# Side-chain changes in a nanobody against a SnoaL-like protein

The target is a bacterial SnoaL-like domain-containing protein. The site spans a helix, neighbouring strands and loops, and mixes hydrophobic side chains with charged ones, many of them acidic.

Target sequence: MSDKNKAILEEANAAIAEGNNEGFLSCCTDDTEWMFVGDKTLKGKEAVRQYMAMTYIEPPKFMVSNLIAEGNFVTALGDITMKDEDGKAAHYSYCDIWRFRDGKIVELRAFVIKT

Starting nanobody (VHH) sequence: DVQLVESGGGLVQPGGSLRLSCAASGFTLSRLNAGWFRQAPGKEREFIGAIQSGSGRKFYAVSVKGRFTISRDNSKNTLYLQMNSLRPEDTAVYYCAASRLSRRTGGPDFFYWGQGTLVTVSS

The predicted pose of the binder on its target:
């Protein structure tokens, strides 16, 4: 199951990289949540869809350094570059903990630090 | 106070055109990502298109690309949606939205919605 969950996450992230937000969302449960630790939590697939639509106007550039899977969890370590409000590149390091239920993403707990 | 107010909705015939406005107050619209969504009865809210803060780059959903155009008038702090070649399936409540990312994490800082304006495309 953990190797299957890694593969699901890799497919979901590939969809985001191609600008296909619905491809990512198809891998999520309806009650999925995105927890930005230290900031707000997006509750439900619709909230995540709205965030992605307004934030990933241009697909984010991200690099995954490691994927670590155990049980129903996949932890992704990496870096992401996004445009800030001035249109300049903003760089972040992340540790994203993804929880799965029956092959679907049910939760992201994101620890993200601007670098 | 942050506020987004949509206007310009109404009844229009298939093939017709309509221009929606979204007047922003309490913030500078060009400093936030801003866009349009719509919701038909019984359906989930659908992304239409957005204009990126700073760069001004525009993105559109496939369903409206080539027919709808987003523009922004910074002097009036107003976002526009020009809708051409309207079809009955474009009937929906149209919502203006604006969002800002947290500089600390890149997560959501602000996400604001207008009250919506109804567009009906019917013979």
């Amino acid at each position: 199951m953990s190797d299957k969950n890694k593969a699901i996450l890799e497919e979901a992230n590939a969809a985001i990289a191609e600008g296909n937000n619905e491809g990512f969302l198809s891998c999520c449960t309806d009650d999925t949540e995105w927890m930005f630790v230290g900031d707000k939590t997006l509750k439900g697939k619709e909230a995540v869809r709205q965030y992605m639509a307004m934030t990933y106007i241009e697909p984010p550039k991200f690099m995954v350094s490691n994927l670590i899977a155990e049980g129903n969890f996949v932890t992704a370590l990496g870096d992401i570059t996004m445009k800030d409000e001035d249109g300049k590149a903003a760089h972040y390091s992340y540790c994203d903990i993804w929880r799965f239920r029956d092959g679907k993403i049910v939760e992201l707990r994101a620890f993200v630090i601007k670098t | 106070d942050v506020q987004l107010v949509e206007s310009g909705g109404g009844l229009v015939q298939p093939g017709g055109s309509l221009r929606l406005s979204c007047a922003a107050s309490g913030f500078t619209l060009s400093r936030l990502n801003a866009g349009w969504f719509r919701q038909a009865p019984g359906k989930e809210r659908e992304f239409i298109g957005a204009i990126q803060s700073g760069s001004g780059r525009k993105f559109y959903a496939v369903s409206v690309k080539g027919r709808f155009t987003i523009s922004r008038d910074n002097s009036k702090n107003t976002l526009y949606l020009q809708m051409n070649s309207l079809r009955p399936e474009d009937t929906a409540v149209y919502y203006c939205a604006a969002s800002r990312l947290s500089r600390r994490t890149g997560g959501p800082d602000f996400f604001y919605w207008g009250q919506g304006t109804l567009v009906t495309v019917s013979s």

Residues are numbered sequentially along each chain, not by an antibody scheme, and CDR1 to CDR3 are the binder's variable loops. Every structure and every effect on binding here comes from computational prediction, not measurement. Each candidate is made from, and compared with, the parent sequence, meaning the best design so far.

## 1. G35S

Binder G35, in CDR1, only grazes M54 on the target's helix. What does G35S do?

Result: The candidate ranks far worse, and G35 stays. No reliable binding pose emerges, perhaps because even a small side chain is crowded here.

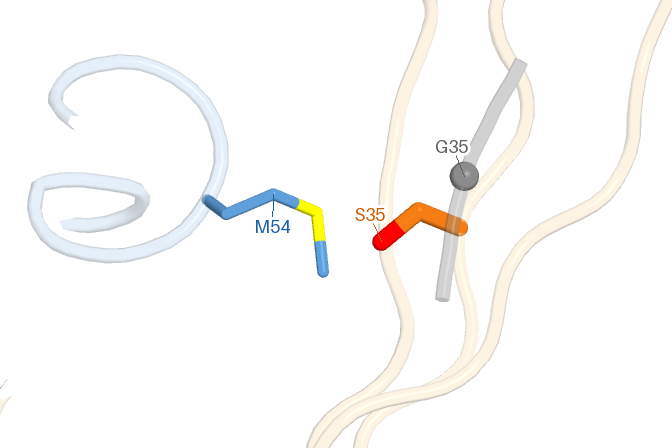
G35S beside target M54, with the old residue in gray, the new one in orange and the target's residues in blue. Each close-up shows one of several predicted models, with close polar atoms joined by dashes; only those that persist from model to model count as bonds in the text.

## 2. R57Y

In CDR2, binder R57 forms a salt bridge with target E58. How does R57Y, which trades the charge for an aromatic ring, fare?

Result: The modelled interaction gets much stronger, and this candidate becomes the parent sequence. Y57 lies against target I57, E58 and P59, and binder Q52 gains a hydrogen bond to the backbone of target E58. Covering this loop with a ring probably outweighs both the lost salt bridge and the framework's lost contacts with target R49 and Q50.

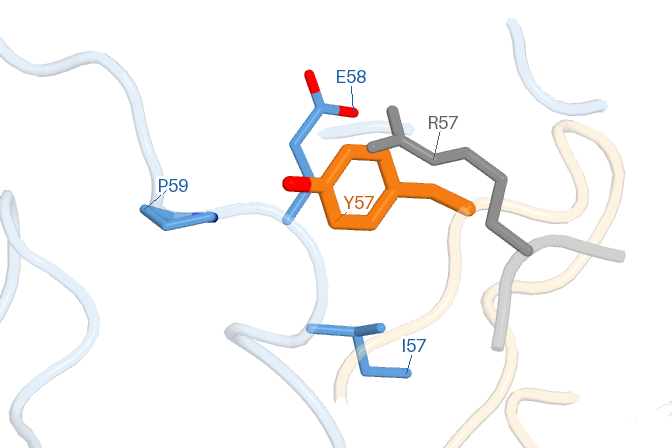
R57Y with target I57, E58 and P59.

## 3. F111Y

Binder F111, in CDR3, rests against target Q50 and M54. What follows when F111Y adds a hydroxyl to the ring?

Result: A much weaker binder is expected, so F111 is kept. The nanobody cannot be placed with confidence. The hydroxyl may lack room or a hydrogen-bond partner.

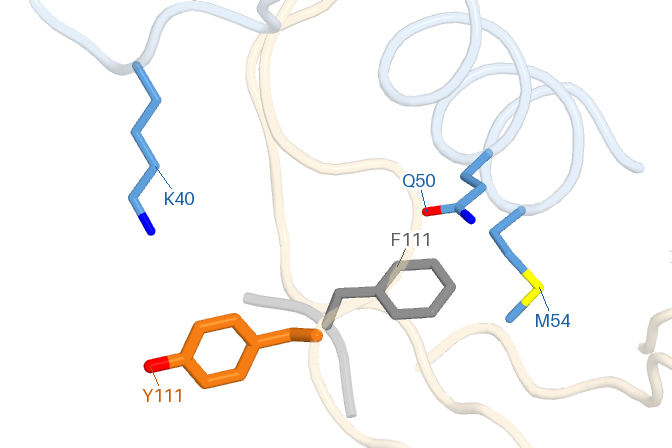
F111Y laid onto the parent's pose, with target K40, Q50 and M54.

## 4. G35N

G35N puts an amide side chain where the binder's glycine just brushes target M54. How does it rank?

Result: It ranks far worse and is dropped. As with serine, no dependable pose appears. Both results suggest a tight space, though only polar replacements are tried, so size and polarity cannot be separated.

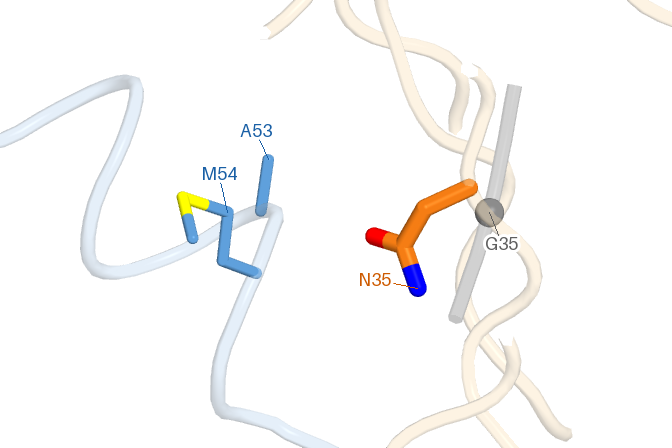
G35N near target A53 and M54.

## 5. G106D

The backbone of binder G106, in CDR3, hydrogen-bonds to target Y51. What is the effect of G106D?

Result: The modelled interaction gets much weaker, and glycine remains. With no trustworthy pose, the cause is uncertain, but the loop may need glycine's small size or backbone freedom.

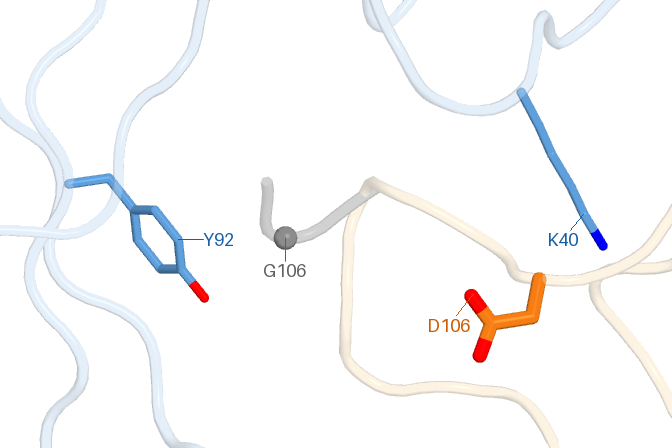
G106D laid onto the parent's pose, with target K40 and Y92.

## 6. G106I

G106I places a branched hydrophobic side chain at the same binder position, whose backbone bonds to target Y51. How does this compare with glycine?

Result: This candidate also ranks far worse and is set aside. I106 meets target I80, M82 and Y92, but the pose shifts. Binder S102 loses its bond to target D39, and binder R103 loses its links to target E85 and Y92. A side chain here, charged or hydrophobic, seems to disturb how CDR3 sits.

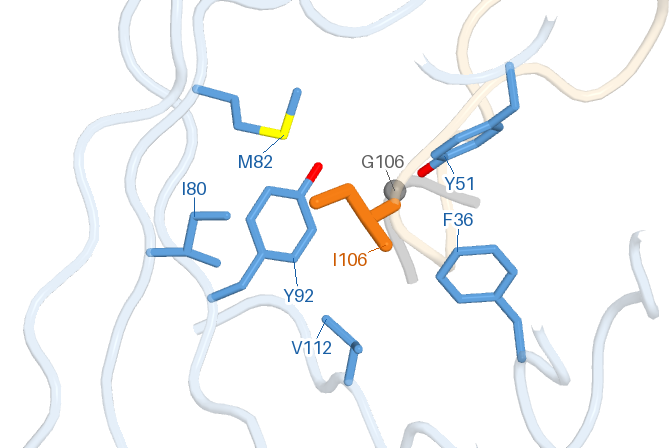
G106I among target F36, Y51, I80, M82, Y92 and V112.

## 7. R104K

Binder R104, in CDR3, hydrogen-bonds to the backbone of target G38 and forms a salt bridge with target D39. What happens with R104K?

Result: The ranking is essentially unchanged, and the parent sequence keeps R104. K104 only skims target D39, Y92, V112 and K114. Arginine's specific bonds therefore appear dispensable, at least when a flexible, positive side chain takes its place.

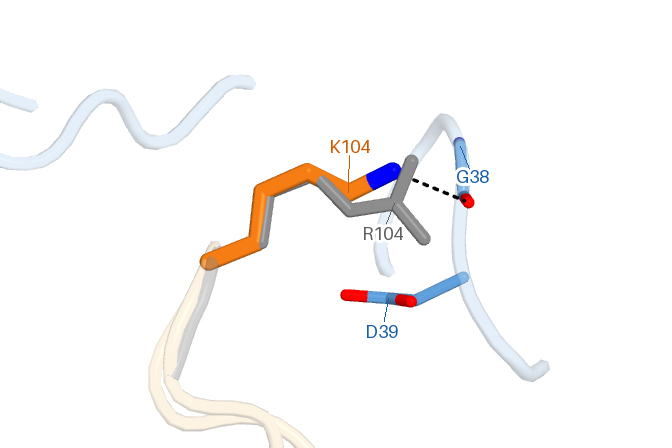
R104K with target G38 and D39.

## 8. T105E

In CDR3, binder T105 hydrogen-bonds to target D39. How does T105E affect the design?

Result: It is expected to be a much weaker binder, so T105 stays. E105 finds no lasting partner, and other contacts rearrange, with binder L101 moving from target T55 to E85. Repulsion between the new carboxylate and target D39 is a likely cause.

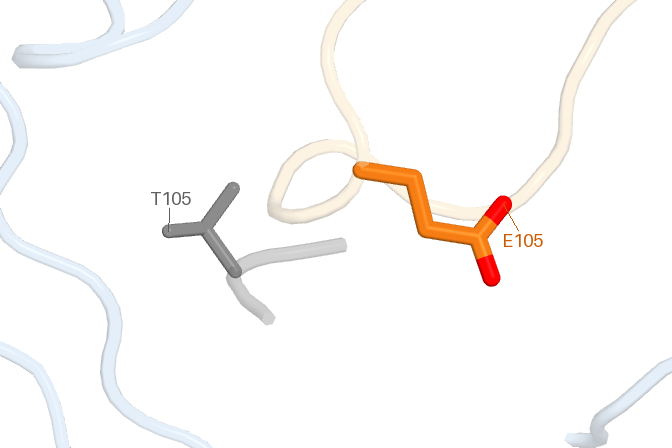
T105E with the old binder laid onto the new pose, and no target residue close enough to draw.

## 9. R104Y

R104Y puts an aromatic ring in place of the binder arginine that bonds to target G38 and D39. Where does this candidate rank?

Result: Far worse than the parent sequence, which is retained. Y104 settles against target I80, M82, Y92 and V112, and its backbone bonds to Y92. Binder R103 swaps its salt bridge from target E85 to D96, and binder S102 loses target D39. Since lysine is tolerated, the trouble probably lies in the ring drawing CDR3 into a different arrangement.

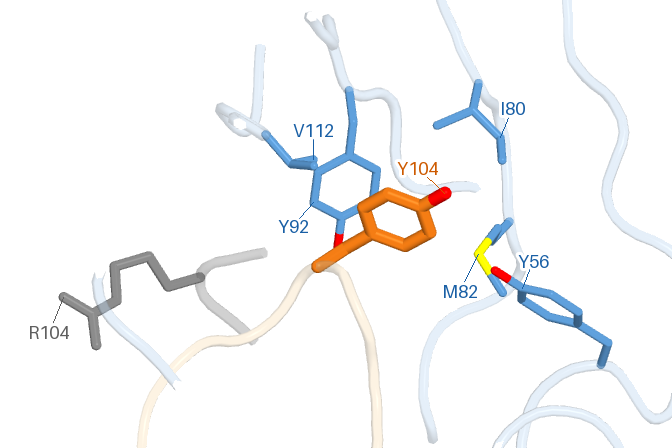
R104Y with the old binder laid onto the new pose, near target Y56, I80, M82, Y92 and V112.

## 10. F110E

Binder F110, in CDR3, makes only glancing contact with target K40. What comes of F110E?

Result: The candidate ranks better, and E110 enters the parent sequence. The glutamate also does little more than graze target K40, so the contacts do not explain the gain. A negative charge may simply suit the lysine's surroundings better than an underused hydrophobic ring.

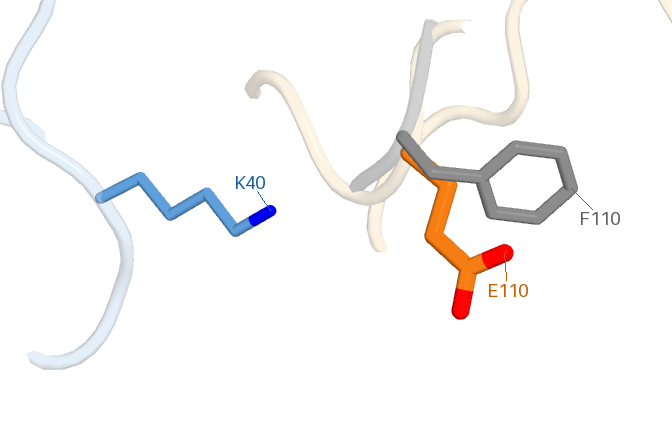
F110E beside target K40.

## 11. L101W

Binder L101, in CDR3, sits against target T55. What does the larger side chain of L101W do?

Result: The modelled interaction gets much weaker, and leucine is kept. W101 contacts target M82 instead, while binder T105 loses its packing with target V112. The indole may be too bulky for the space leucine occupies.

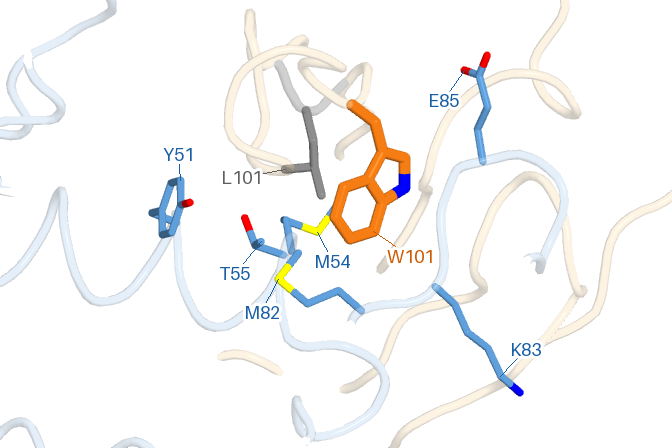
L101W with target Y51, M54, T55, M82, K83 and E85.

## 12. N33S

In CDR1, binder N33 hydrogen-bonds to the backbone of target M54 and touches target I57. How does N33S, shorter but still polar, perform?

Result: It ranks far worse and is not carried forward. The prediction settles on no convincing pose. Serine plausibly cannot reach far enough to replace asparagine's bond to the target backbone.

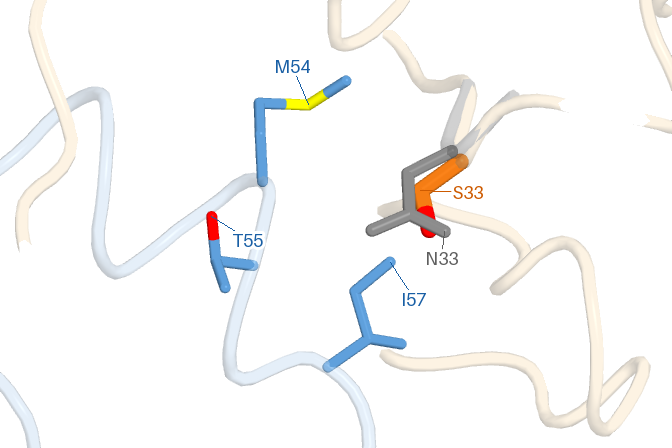
N33S laid onto the parent's pose, with target M54, T55 and I57.

## 13. S102H

Binder S102, in CDR3, makes a hydrogen bond to target D39. What is the outcome of S102H?

Result: A weaker binder is expected, and S102 remains. H102 lies against target D39 without the hydrogen bond. Binder P108 gains contact with target K40, while binder T105 loses target V112. A small hydroxyl seems to fit the carboxylate better than a ring does.

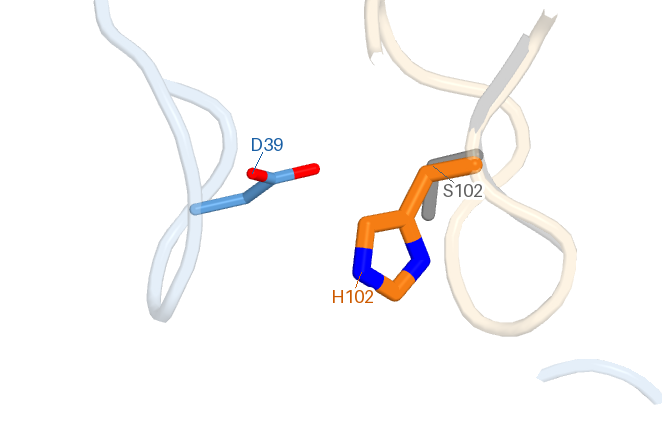
S102H next to target D39.

## 14. E110D

Binder E110 lightly touches target K40. E110D keeps the charge and removes one methylene group. Does the ranking move?

Result: The candidate ranks far worse, so glutamate stays. D110 has no persistent target contact, and binder R103 loses its backbone bond to target Y92. Charge alone appears insufficient. Reach or loop shape may matter, although these small contact differences hardly explain so large a drop.

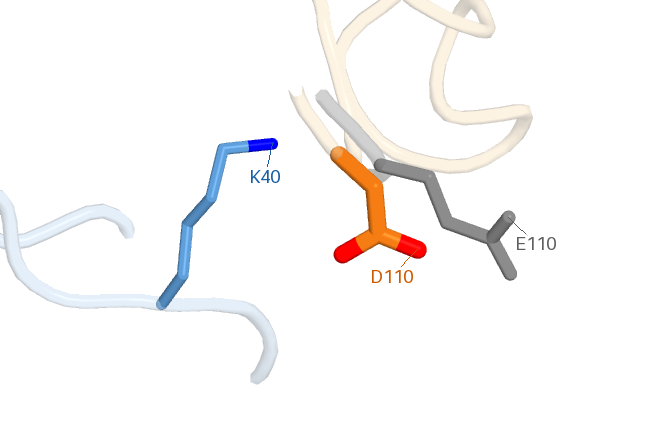
E110D near target K40.

## 15. S99L

Near the start of CDR3, binder S99 contacts target M54. How does S99L, larger and hydrophobic, fare?

Result: The modelled interaction gets stronger, and L99 joins the parent sequence. Leucine reaches both target Y51 and M54. Binder F37 regains contact with target Q50, and binder E110 now forms a salt bridge with target K40. Leucine probably fills hydrophobic space along the helix that serine leaves open.

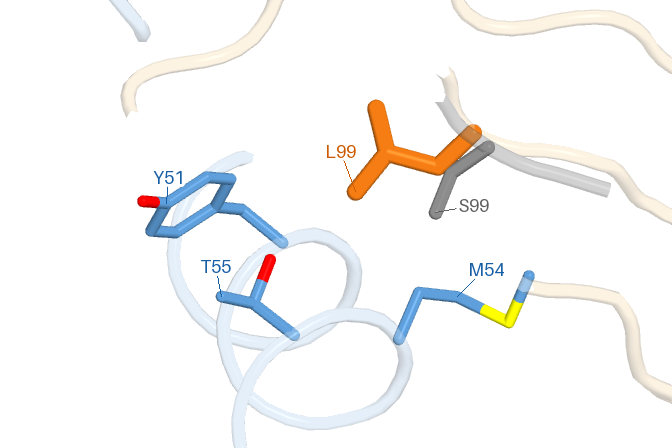
S99L with target Y51, M54 and T55.

## 16. R103K

Binder R103, in CDR3, forms a salt bridge with target E85, and its backbone bonds to target Y92. What does R103K bring?

Result: The two rank about equally, and the parent sequence stands. K103 keeps both interactions and also leans on target E85, suggesting that either long, positive side chain can serve.

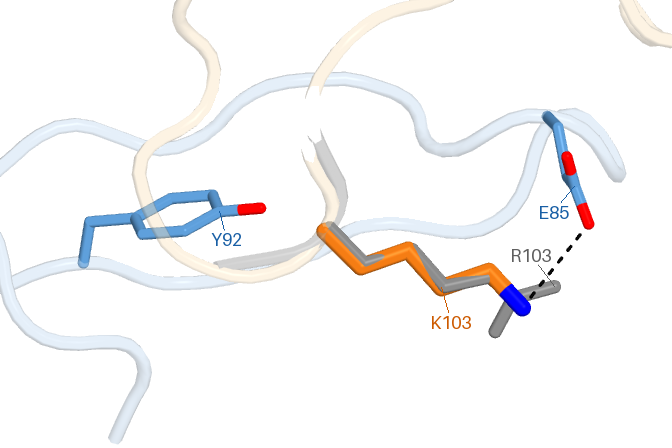
R103K with target E85 and Y92.

## The best design and what the target favors

The best design carries R57Y/S99L/F110E. It ranks far better than the start, and its interface is predicted with confidence.

Final sequence: DVQLVESGGGLVQPGGSLRLSCAASGFTLSRLNAGWFRQAPGKEREFIGAIQSGSGYKFYAVSVKGRFTISRDNSKNTLYLQMNSLRPEDTAVYYCAALRLSRRTGGPDEFYWGQGTLVTVSS

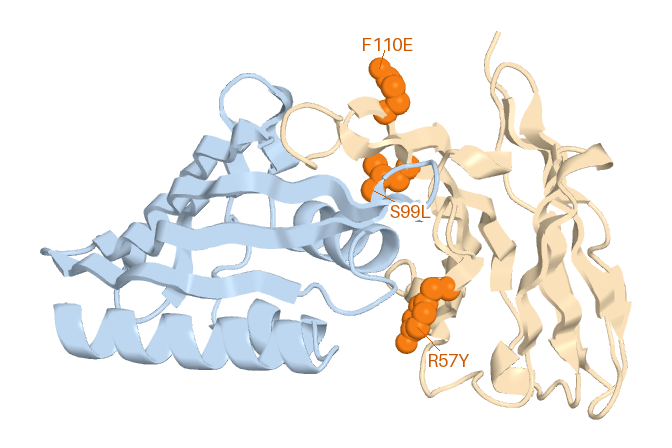
The whole final complex, with the target in pale blue, the binder in pale orange and the side chains that differ from the start as orange spheres.

The predictions favor well-fitted hydrophobic cover for the target's helix, supplied by binder F37, F47, L99, L101 and F111, with binder P108 against target F36, L42 and Y51. They also favor an aromatic ring at binder position 57, over target I57 and E58.

Around that core, they favor polar groups of suitable length: binder N33 for the backbone of target M54, binder S102 and T105 for target D39, and binder E110 for target K40. Binder positions 103 and 104 lie near acidic target residues, and each accepts arginine or lysine.

The predictions argue against adding side chains at binder G35 or G106, adding bulk at 101 or 102, or shortening N33 or E110. They likewise disfavor a ring at binder position 104, a negative charge at 105 and a hydroxyl on F111. New hydrophobic contacts appear to help only when CDR3 keeps its existing fit.